Q: What are the two sequences?

A: The target is a RusA family crossover junction endodeoxyribonuclease from Neisseriaceae, or possibly one domain of it: MILLPYPISTNRYWRTFRGMTVVSKEAKAYKEQVAQIAQLSGCIKHNGDVSIDITLYPKRNKDGSPNAKVMDLDNCLKVVLDALQGVAYDNDKQIKRINARYGQEPKDGGAVFVVIEAFQAV

The starting binder is a nanobody (VHH): QVQLVETGGGLVQTGGSLRLSCKASGRGLKYFSFGWFRQAPGKERDFVAKISWDGDYTTYADSVKGRFTISRDNASNMVYLLMNNLKPEDTAVYYCAAVLYYAGYAGSASSYNYWGQGTQVTVSS

The predicted pose of the binder on its target:
């Protein structure tokens, strides 16, 4: 279980340069934060298939209310799952189940809560 | 593993000031949030102040707002509590606490995984 920083937007994570999609400087910084926090949490890289649960928490306004401008869950997934590559798993093909939802409690600066487990084959 | 050591407690007169220091040691301390708690004899441990891992968010208990200031210095791995205009009800053992990344909004002691030994602050009439 890992609590991670609120993701940067997909258009800040990937940029178009001369018709090619490239990883931005901001994305490299976010990936480094994710890697450091995961390591300190005791996150171990999985060699087998995984199940991933993601909860996106809104940013907290000054009055304590949740910020109404919250990232779309699909954009959150794109950024967070990319940032966890090389940290929680080597290849996104290892991901056999994804659950994503919004959390209700606002957090200072927002956050993403991630649970990564071995996937139970059926 | 994180270790926390508080210093700077002591005896001070009403209206006086103290600065508490918390020396943190361990790995990845720049990704830790810190808080100050206090416990008077026979009472619960109460939230005083917290500071986020990036320093951008501070929160104070209502009883200390405008009088106390939490700060951090990542270069020295120090967390501070500047206490001004001290009152007898501020008398307590003060504890530094730490948690990786985020320590809930409500200032609950259960959000923190690492604790110092405490330092006594006594405010005389």
């Amino acid at each position: 279980m890992i609590l991670l920083p609120y993701p940067i937007s997909t258009n800040r994570y990937w940029r178009t340069f001369r018709g090619m999609t490239v990883v931005s400087k901001e994305a490299k910084a976010y990936k480094e934060q994710v890697a450091q926090i995961a390591q300190l949490s005791g996150c171990i890289k999985h060699n087998g298939d995984v199940s991933i649960d993601i909860t996106l928490y809104p940013k907290r306004n000054k009055d304590g209310s949740p910020n109404a401008k919250v990232m779309d869950l699909d954009n959150c997934l794109k950024v967070v799952l990319d940032a966890l590559q090389g940290v929680a798993y080597d290849n996104d093909k290892q991901i056999k189940r994804i659950n994503a939802r919004y959390g209700q409690e606002p957090k200072d600066g927002g956050a993403v809560f991630v649970v990564i487990e071995a996937f139970q084959a059926v | 593993q994180v270790q926390l050591v508080e210093t700077g407690g002591g005896l001070v007169q009403t209206g006086g000031s103290l600065r508490l220091s918390c020396k943190a040691s361990g790995r990845g301390l720049k990704y830790f949030s810190f808080g100050w708690f206090r416990q008077a004899p026979g009472k619960e441990r109460d939230f005083v102040a917290k500071i986020s891992w990036d320093g951008d968010y501070t929160t104070y208990a209502d009883s200390v707002k405008g009088r106390f200031t939490i700060s951090r210095d990542n270069a020295s791995n120090m967390v501070y509590l500047l206490m001004n205009n001290l009152k007898p009800e501020d008398t307590a053992v003060y504890y530094c606490a730490a948690v990786l990344y985020y320590a809930g909004y409500a200032g609950s002691a259960s959000s923190y995984n690492y604790w110092g030994q405490g330092t006594q602050v006594t405010v005389s009439s």

Residues are numbered sequentially along each chain, not by an antibody scheme. All structures and binding outcomes here are model predictions, and none comes from an assay.

Q: Where is the site?

A: On the target it spans a helical face bearing Q33, Q36, I37, L40 and S41, strand residues L3, L4 and A111, and loop residues including P5, R60, E105 and K107 to G110.

At the start, the binder's Y31 in CDR1 lies against Q36, I37 and L40. Y57 in CDR2 rests on D108 and G109 and hydrogen-bonds to the G109 backbone. In CDR3, L100 meets L40 and S41, Y101 covers L3, L4, P5 and I37, and Y105 leans on R60. Y102, also in CDR3, contacts L3, K107 and D108 and hydrogen-bonds to the D108 backbone. Every substitution is made in the binder and judged against the current lead, initially this design.

Q: What does G28E in CDR1 do?

A: It reduces predicted binding. Glycine only grazes the target's L40, whereas glutamate lies against it. The binder's T59 gains a hydrogen bond to the target's R60, but Y31 loses L40. A charged side chain may be a poor replacement for an aromatic ring beside that leucine, or the loop may need glycine's flexibility.

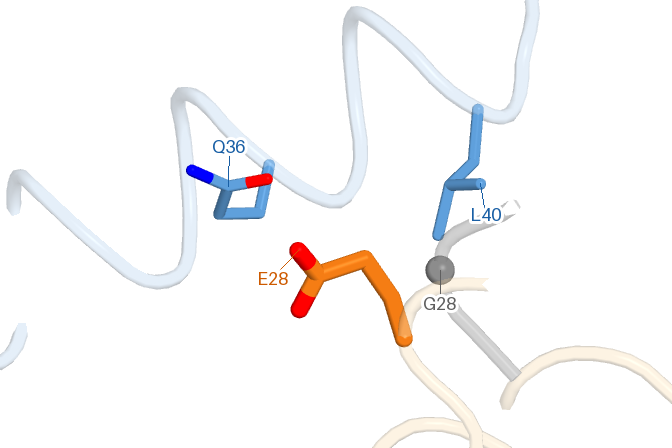
G28E near the target's Q36 and L40, with the old side chain in gray, the new one in orange and target residues in blue. Only one of the repeated predictions is pictured each time, with dashes for its possible hydrogen bonds; the text follows the consensus of the predictions, so the two can differ.

Q: And L100F in CDR3?

A: This variant is predicted to bind worse. Leucine sits against the target's L40 and S41, but with phenylalanine the model cannot place the binder reliably. The ring may be too bulky for the space beside the helix, though there are no new contacts to confirm that.

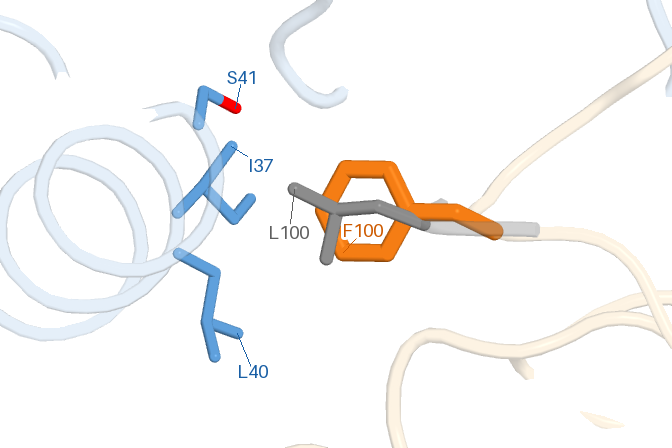
L100F with the target's I37, L40 and S41.

Q: How does Y31N in CDR1 fare?

A: It is a poorer predicted binder. Tyrosine spreads across the target's Q36, I37 and L40, and asparagine leaves the binding mode uncertain. A short polar side chain probably cannot cover this largely hydrophobic stretch of helix.

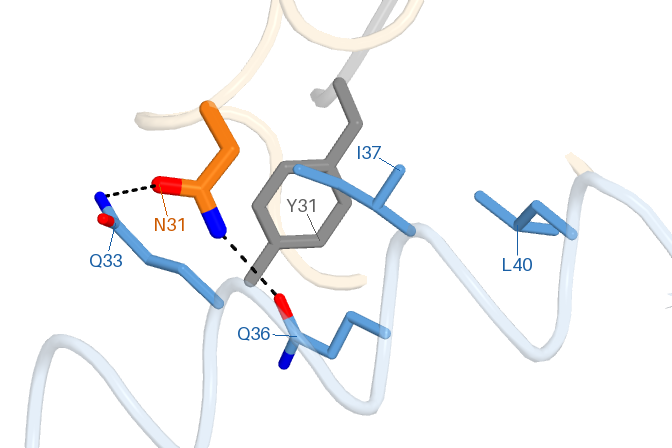
Y31N beside target residues Q33, Q36, I37 and L40.

Q: What happens with Y102W in CDR3?

A: The substitution is predicted to be harmful. Tryptophan still reaches the target's L3 and K107 but gives up both the contact with D108 and the hydrogen bond to its backbone. The binder's Y31 gains a hydrogen bond to Q36. Tyrosine's shape and hydroxyl appear to suit this loop better than a larger ring does.

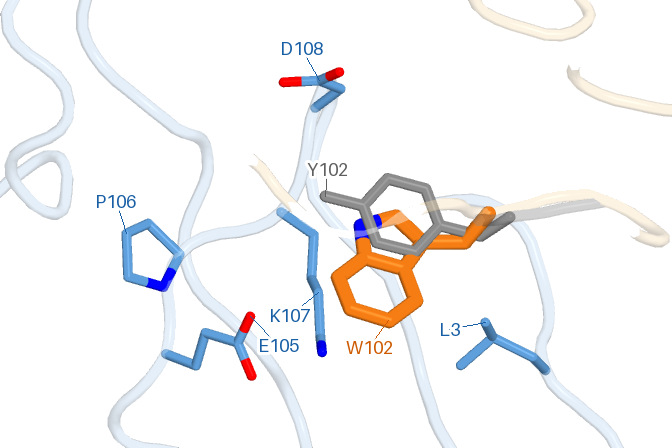
Y102W with the target's L3 and E105 to D108.

Q: What about G28S?

A: Predicted binding is greatly reduced. Glycine's light touch on the target's L40 gives way to a complex with no dependable arrangement. Since glutamate also does poorly here, CDR1 may need a backbone shape that glycine adopts most easily. The contacts do not explain why serine costs more.

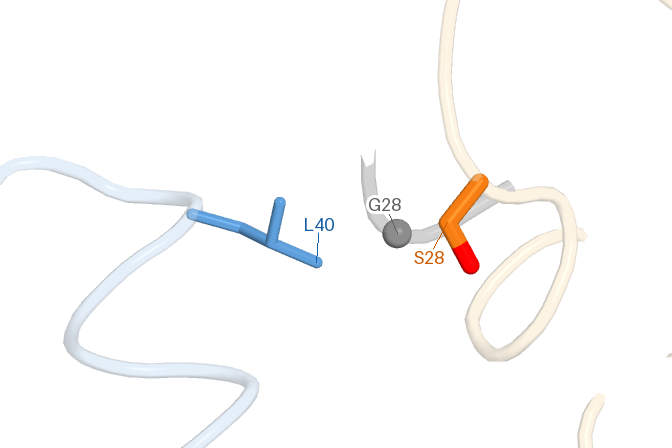
G28S next to the target's L40.

Q: How does Y101N in CDR3 compare?

A: It is inferior by the score. Asparagine keeps the target's I37 and hydrogen-bonds to the L3 backbone, but no longer covers L3, L4 and P5. Elsewhere, the binder's W53 reaches P5 and T59 hydrogen-bonds to R60. These gains apparently cannot make up for uncovering a hydrophobic patch.

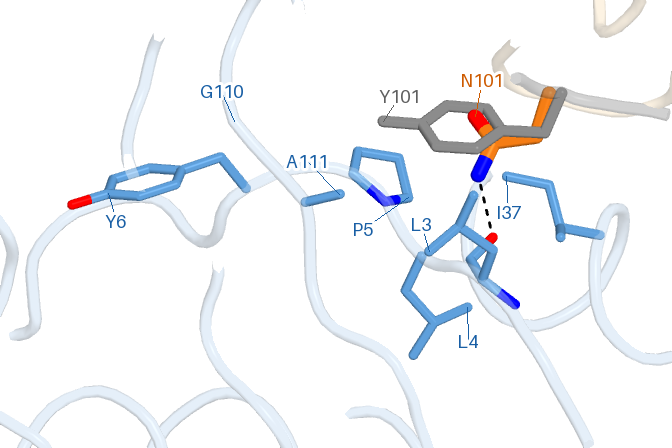
Y101N among target residues including L3, L4, P5 and I37.

Q: And Y31L?

A: Leucine here is predicted to bind worse. It contacts the target's Q33 and Q36, dropping the I37 and L40 contacts that tyrosine makes. The binder's W53 picks up P5 and Q33, while L100 loses S41. Together with the asparagine result, this suggests that position 31 needs the reach of a ring as well as hydrophobicity.

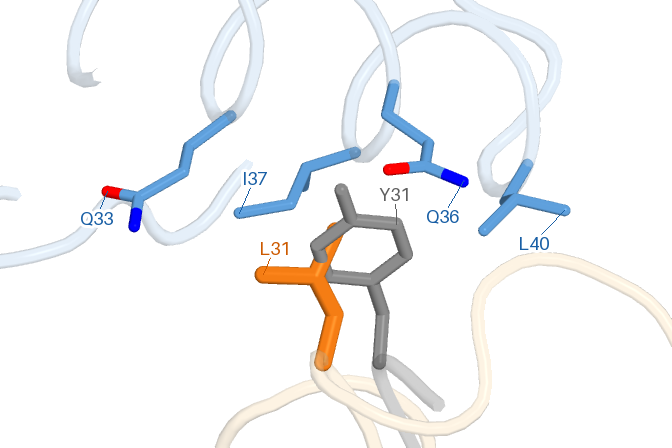
Y31L alongside the target's Q33, Q36, I37 and L40.

Q: What does L100V do?

A: Predicted binding is improved, and this becomes the current lead. Where leucine meets the target's L40 and S41, valine meets I37 and L40, and the binder's F32 now reaches L40 too. A compact side chain plausibly lets both loops settle against the hydrophobic part of the helix, which would also fit the phenylalanine result.

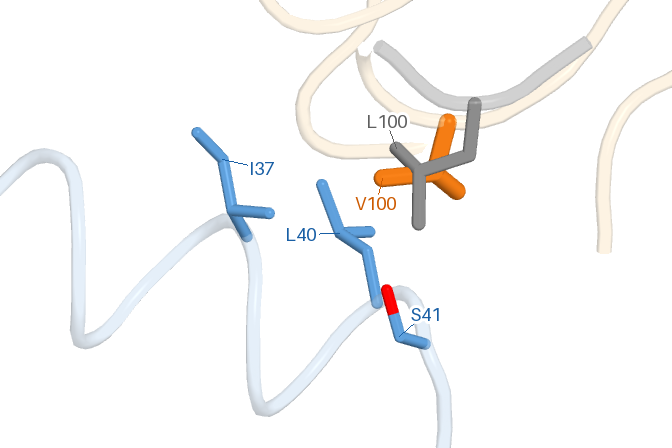
L100V facing the target's I37, L40 and S41.

Q: How about F32Y in CDR1?

A: It gives a better predicted binder, so the current lead now carries L100V+F32Y. Both rings rest against the target's L40, and the added hydroxyl makes no evident hydrogen bond to the target. The contacts leave this gain unexplained.

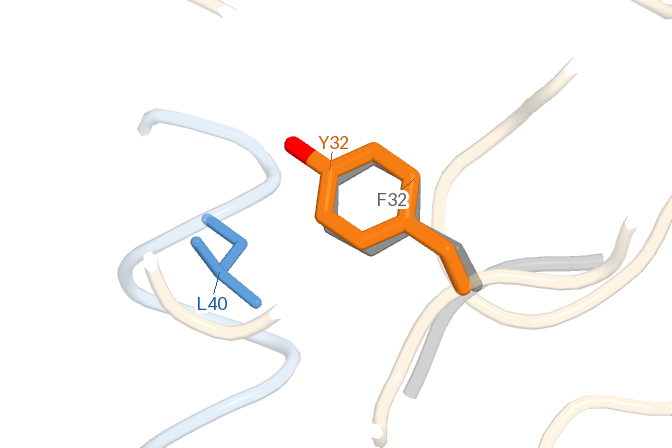
F32Y beside the target's L40.

Q: What comes of Y101G?

A: It is predicted to be very harmful. Tyrosine's coverage of the target's L3, L4, P5 and I37 shrinks to a faint contact with L3. The binder's Y102 gains P5 but loses L3 and K107, and Y57 loses its hydrogen bond to G109. The side chain at 101 seems both to fill the patch and to steady its neighbors.

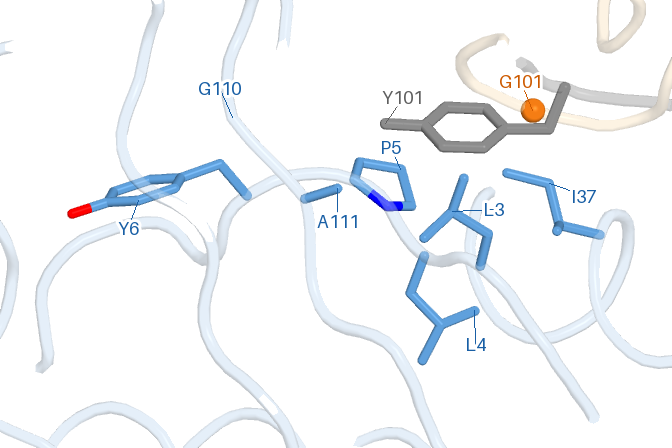
Y101G with target residues including L3, L4, P5 and I37.

Q: And Y57G in CDR2?

A: The design is predicted to bind far worse. Tyrosine lies on the target's D108 and G109, while glycine makes no lasting contact. The binder's Y102 also loses L3, K107 and its hydrogen bond to the D108 backbone. This suggests that the ring at 57 helps hold the target's loop and CDR3 together.

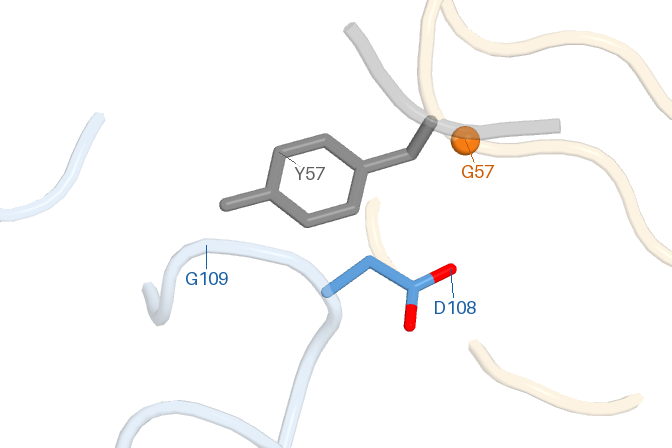
Y57G near the target's D108 and G109.

Q: What does Y57F do?

A: Predicted binding is essentially unchanged, and the current lead keeps tyrosine. Phenylalanine preserves the contacts with the target's D108 and G109 but lacks the hydrogen bond to the G109 backbone. Set beside glycine, this implies that the ring matters much more than the hydroxyl. A flat ring can lie close to the exposed backbone of a glycine such as G109.

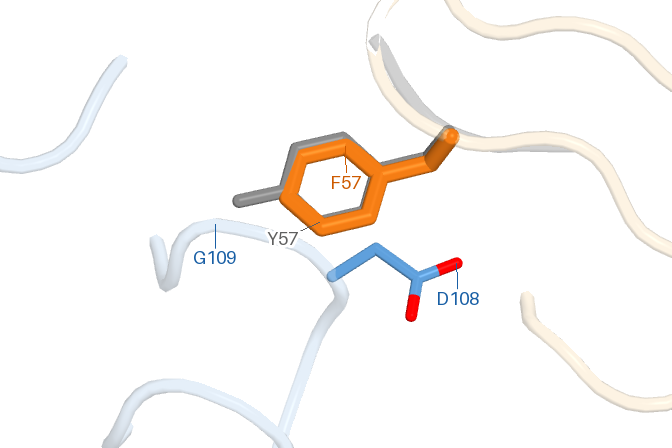
Y57F at target residues D108 and G109.

Q: How does Y105P in CDR3 fare?

A: It is predicted to be harmless but offers no clear gain, so it is not kept. Tyrosine leans on the target's R60, whereas proline touches the target's E105. Such different side chains doing about equally well suggests that this position contributes little that is specific.

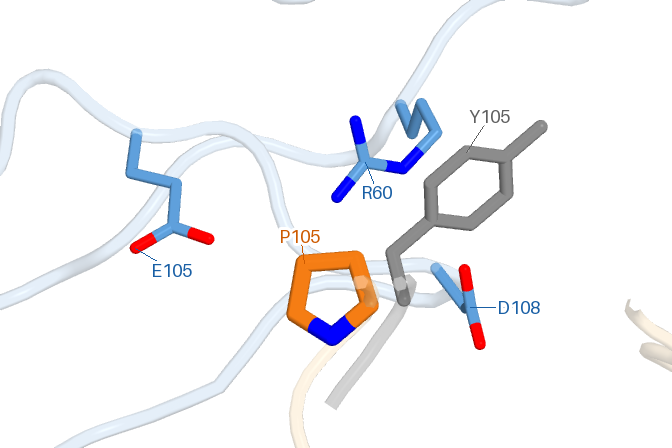
Y105P with the target's R60, E105 and D108.

Q: What about Y101L?

A: It is about level by the score, and the current lead stands. Leucine covers the target's L3, L4, P5 and I37, as tyrosine does. On the binder, Y31 gains a hydrogen bond to Q36, W53 reaches P5 and Y57 reaches R60. Meanwhile V100 loses L40, and Y57 and Y102 lose their hydrogen bonds to the target's backbone. These shifts may offset each other, and the patch seems to accept a sizable hydrophobic side chain even without a ring.

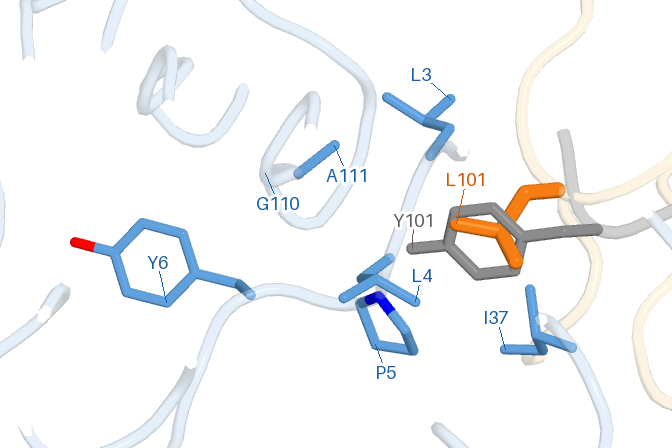
Y101L amid target residues including L3, L4, P5 and I37.

Q: What does Y31N do with L100V+F32Y in place?

A: It makes a much poorer predicted binder. In the current lead, tyrosine spans the target's Q33, Q36, I37 and L40, and with asparagine the model again finds no trustworthy placement. The neighboring substitutions apparently do not relieve the dependence on this ring.

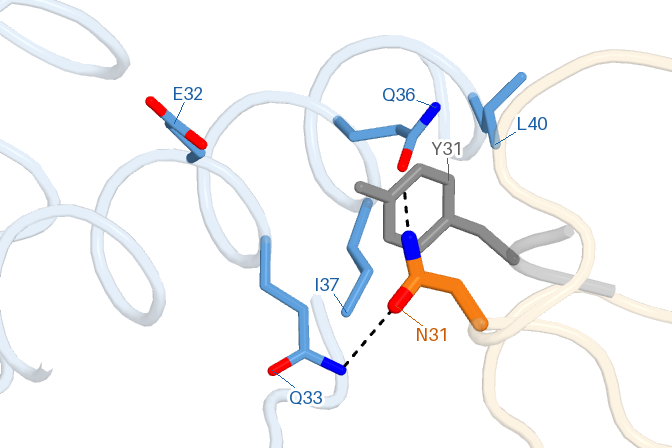
Y31N with the target's E32, Q33, Q36, I37 and L40.

Q: And Y101F?

A: This substitution is predicted to be helpful and joins the current lead. Phenylalanine retains the target's L3, L4, P5 and I37 and adds A111. Without the hydroxyl, the ring can presumably sit more snugly in nonpolar surroundings. That fits the other variants, with leucine holding level and the polar asparagine and tiny glycine falling short.

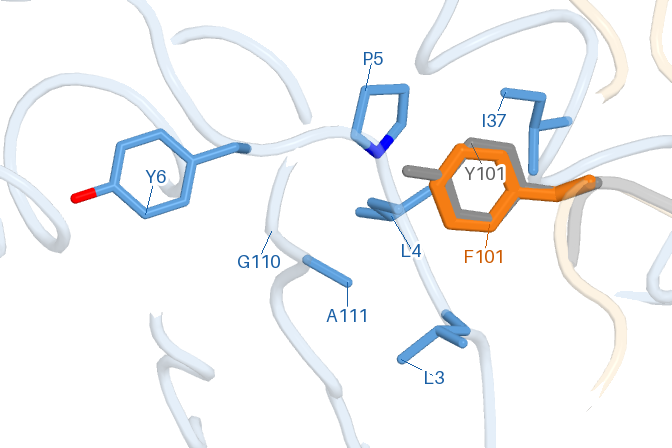
Y101F with target residues including L3, L4, P5, I37 and A111.

Q: What does W53Y in CDR2 do?

A: It leaves predicted binding about the same and is not carried forward. Tryptophan rests against the target's Q33, while tyrosine only brushes P5 and Q33. Loosening this contact costs little, so it is probably peripheral.

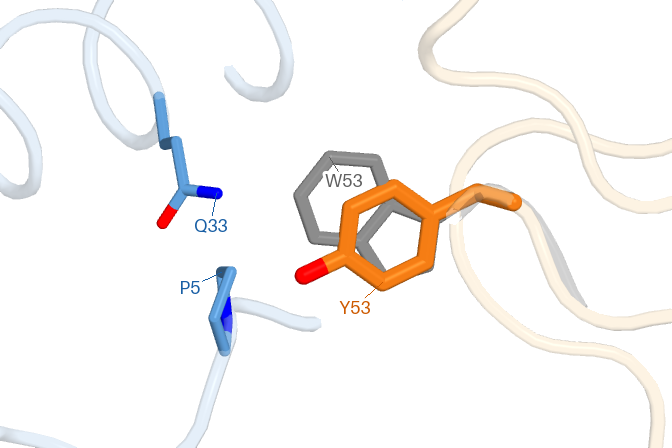
W53Y near the target's P5 and Q33.

Q: Which design is best overall?

A: The one carrying F32Y+L100V+Y101F, which is predicted to bind far better than the start and has a confidently modelled interface. In it, the binder's Y102 also hydrogen-bonds to the target's R60, and Y57 lies on D108 and G109 without a hydrogen bond.

Its sequence is: QVQLVETGGGLVQTGGSLRLSCKASGRGLKYYSFGWFRQAPGKERDFVAKISWDGDYTTYADSVKGRFTISRDNASNMVYLLMNNLKPEDTAVYYCAAVVFYAGYAGSASSYNYWGQGTQVTVSS

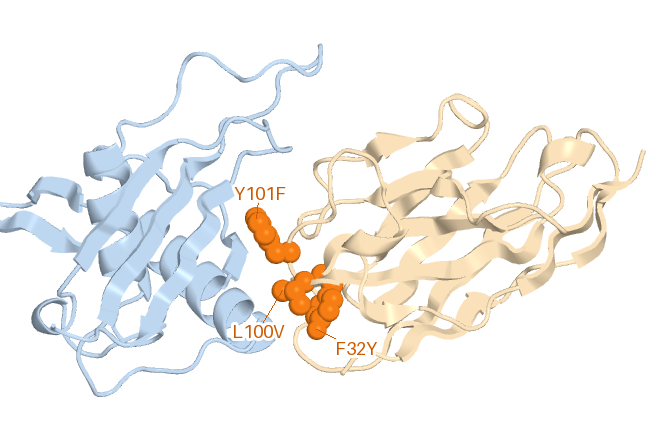
The whole final complex, with the target in pale blue, the binder in pale orange and the side chains that differ from the start as orange spheres.

Q: What does this target want from a binder?

A: The predictions favor hydrophobic side chains of well-matched size. Against the target's helix, they favor tyrosine at binder position 31, tyrosine at 32 and a compact valine at 100, all converging on L40. The patch formed by the target's L3, L4, P5, I37 and A111 calls for a large nonpolar residue at 101, with phenylalanine the best of those tried. Along the target's K107 to G109 loop, they favor an aromatic ring at 57, with or without a hydroxyl, and tyrosine at 102. Binder positions 53 and 105 look more tolerant, though each has only one substitution as evidence.

The predictions argue against replacing the binder's G28, shortening 31, putting asparagine at 101, stripping the side chain from 57 or 101, and adding bulk at 100 or 102. They also suggest that a new hydrogen bond is a poor trade for lost hydrophobic coverage at this site.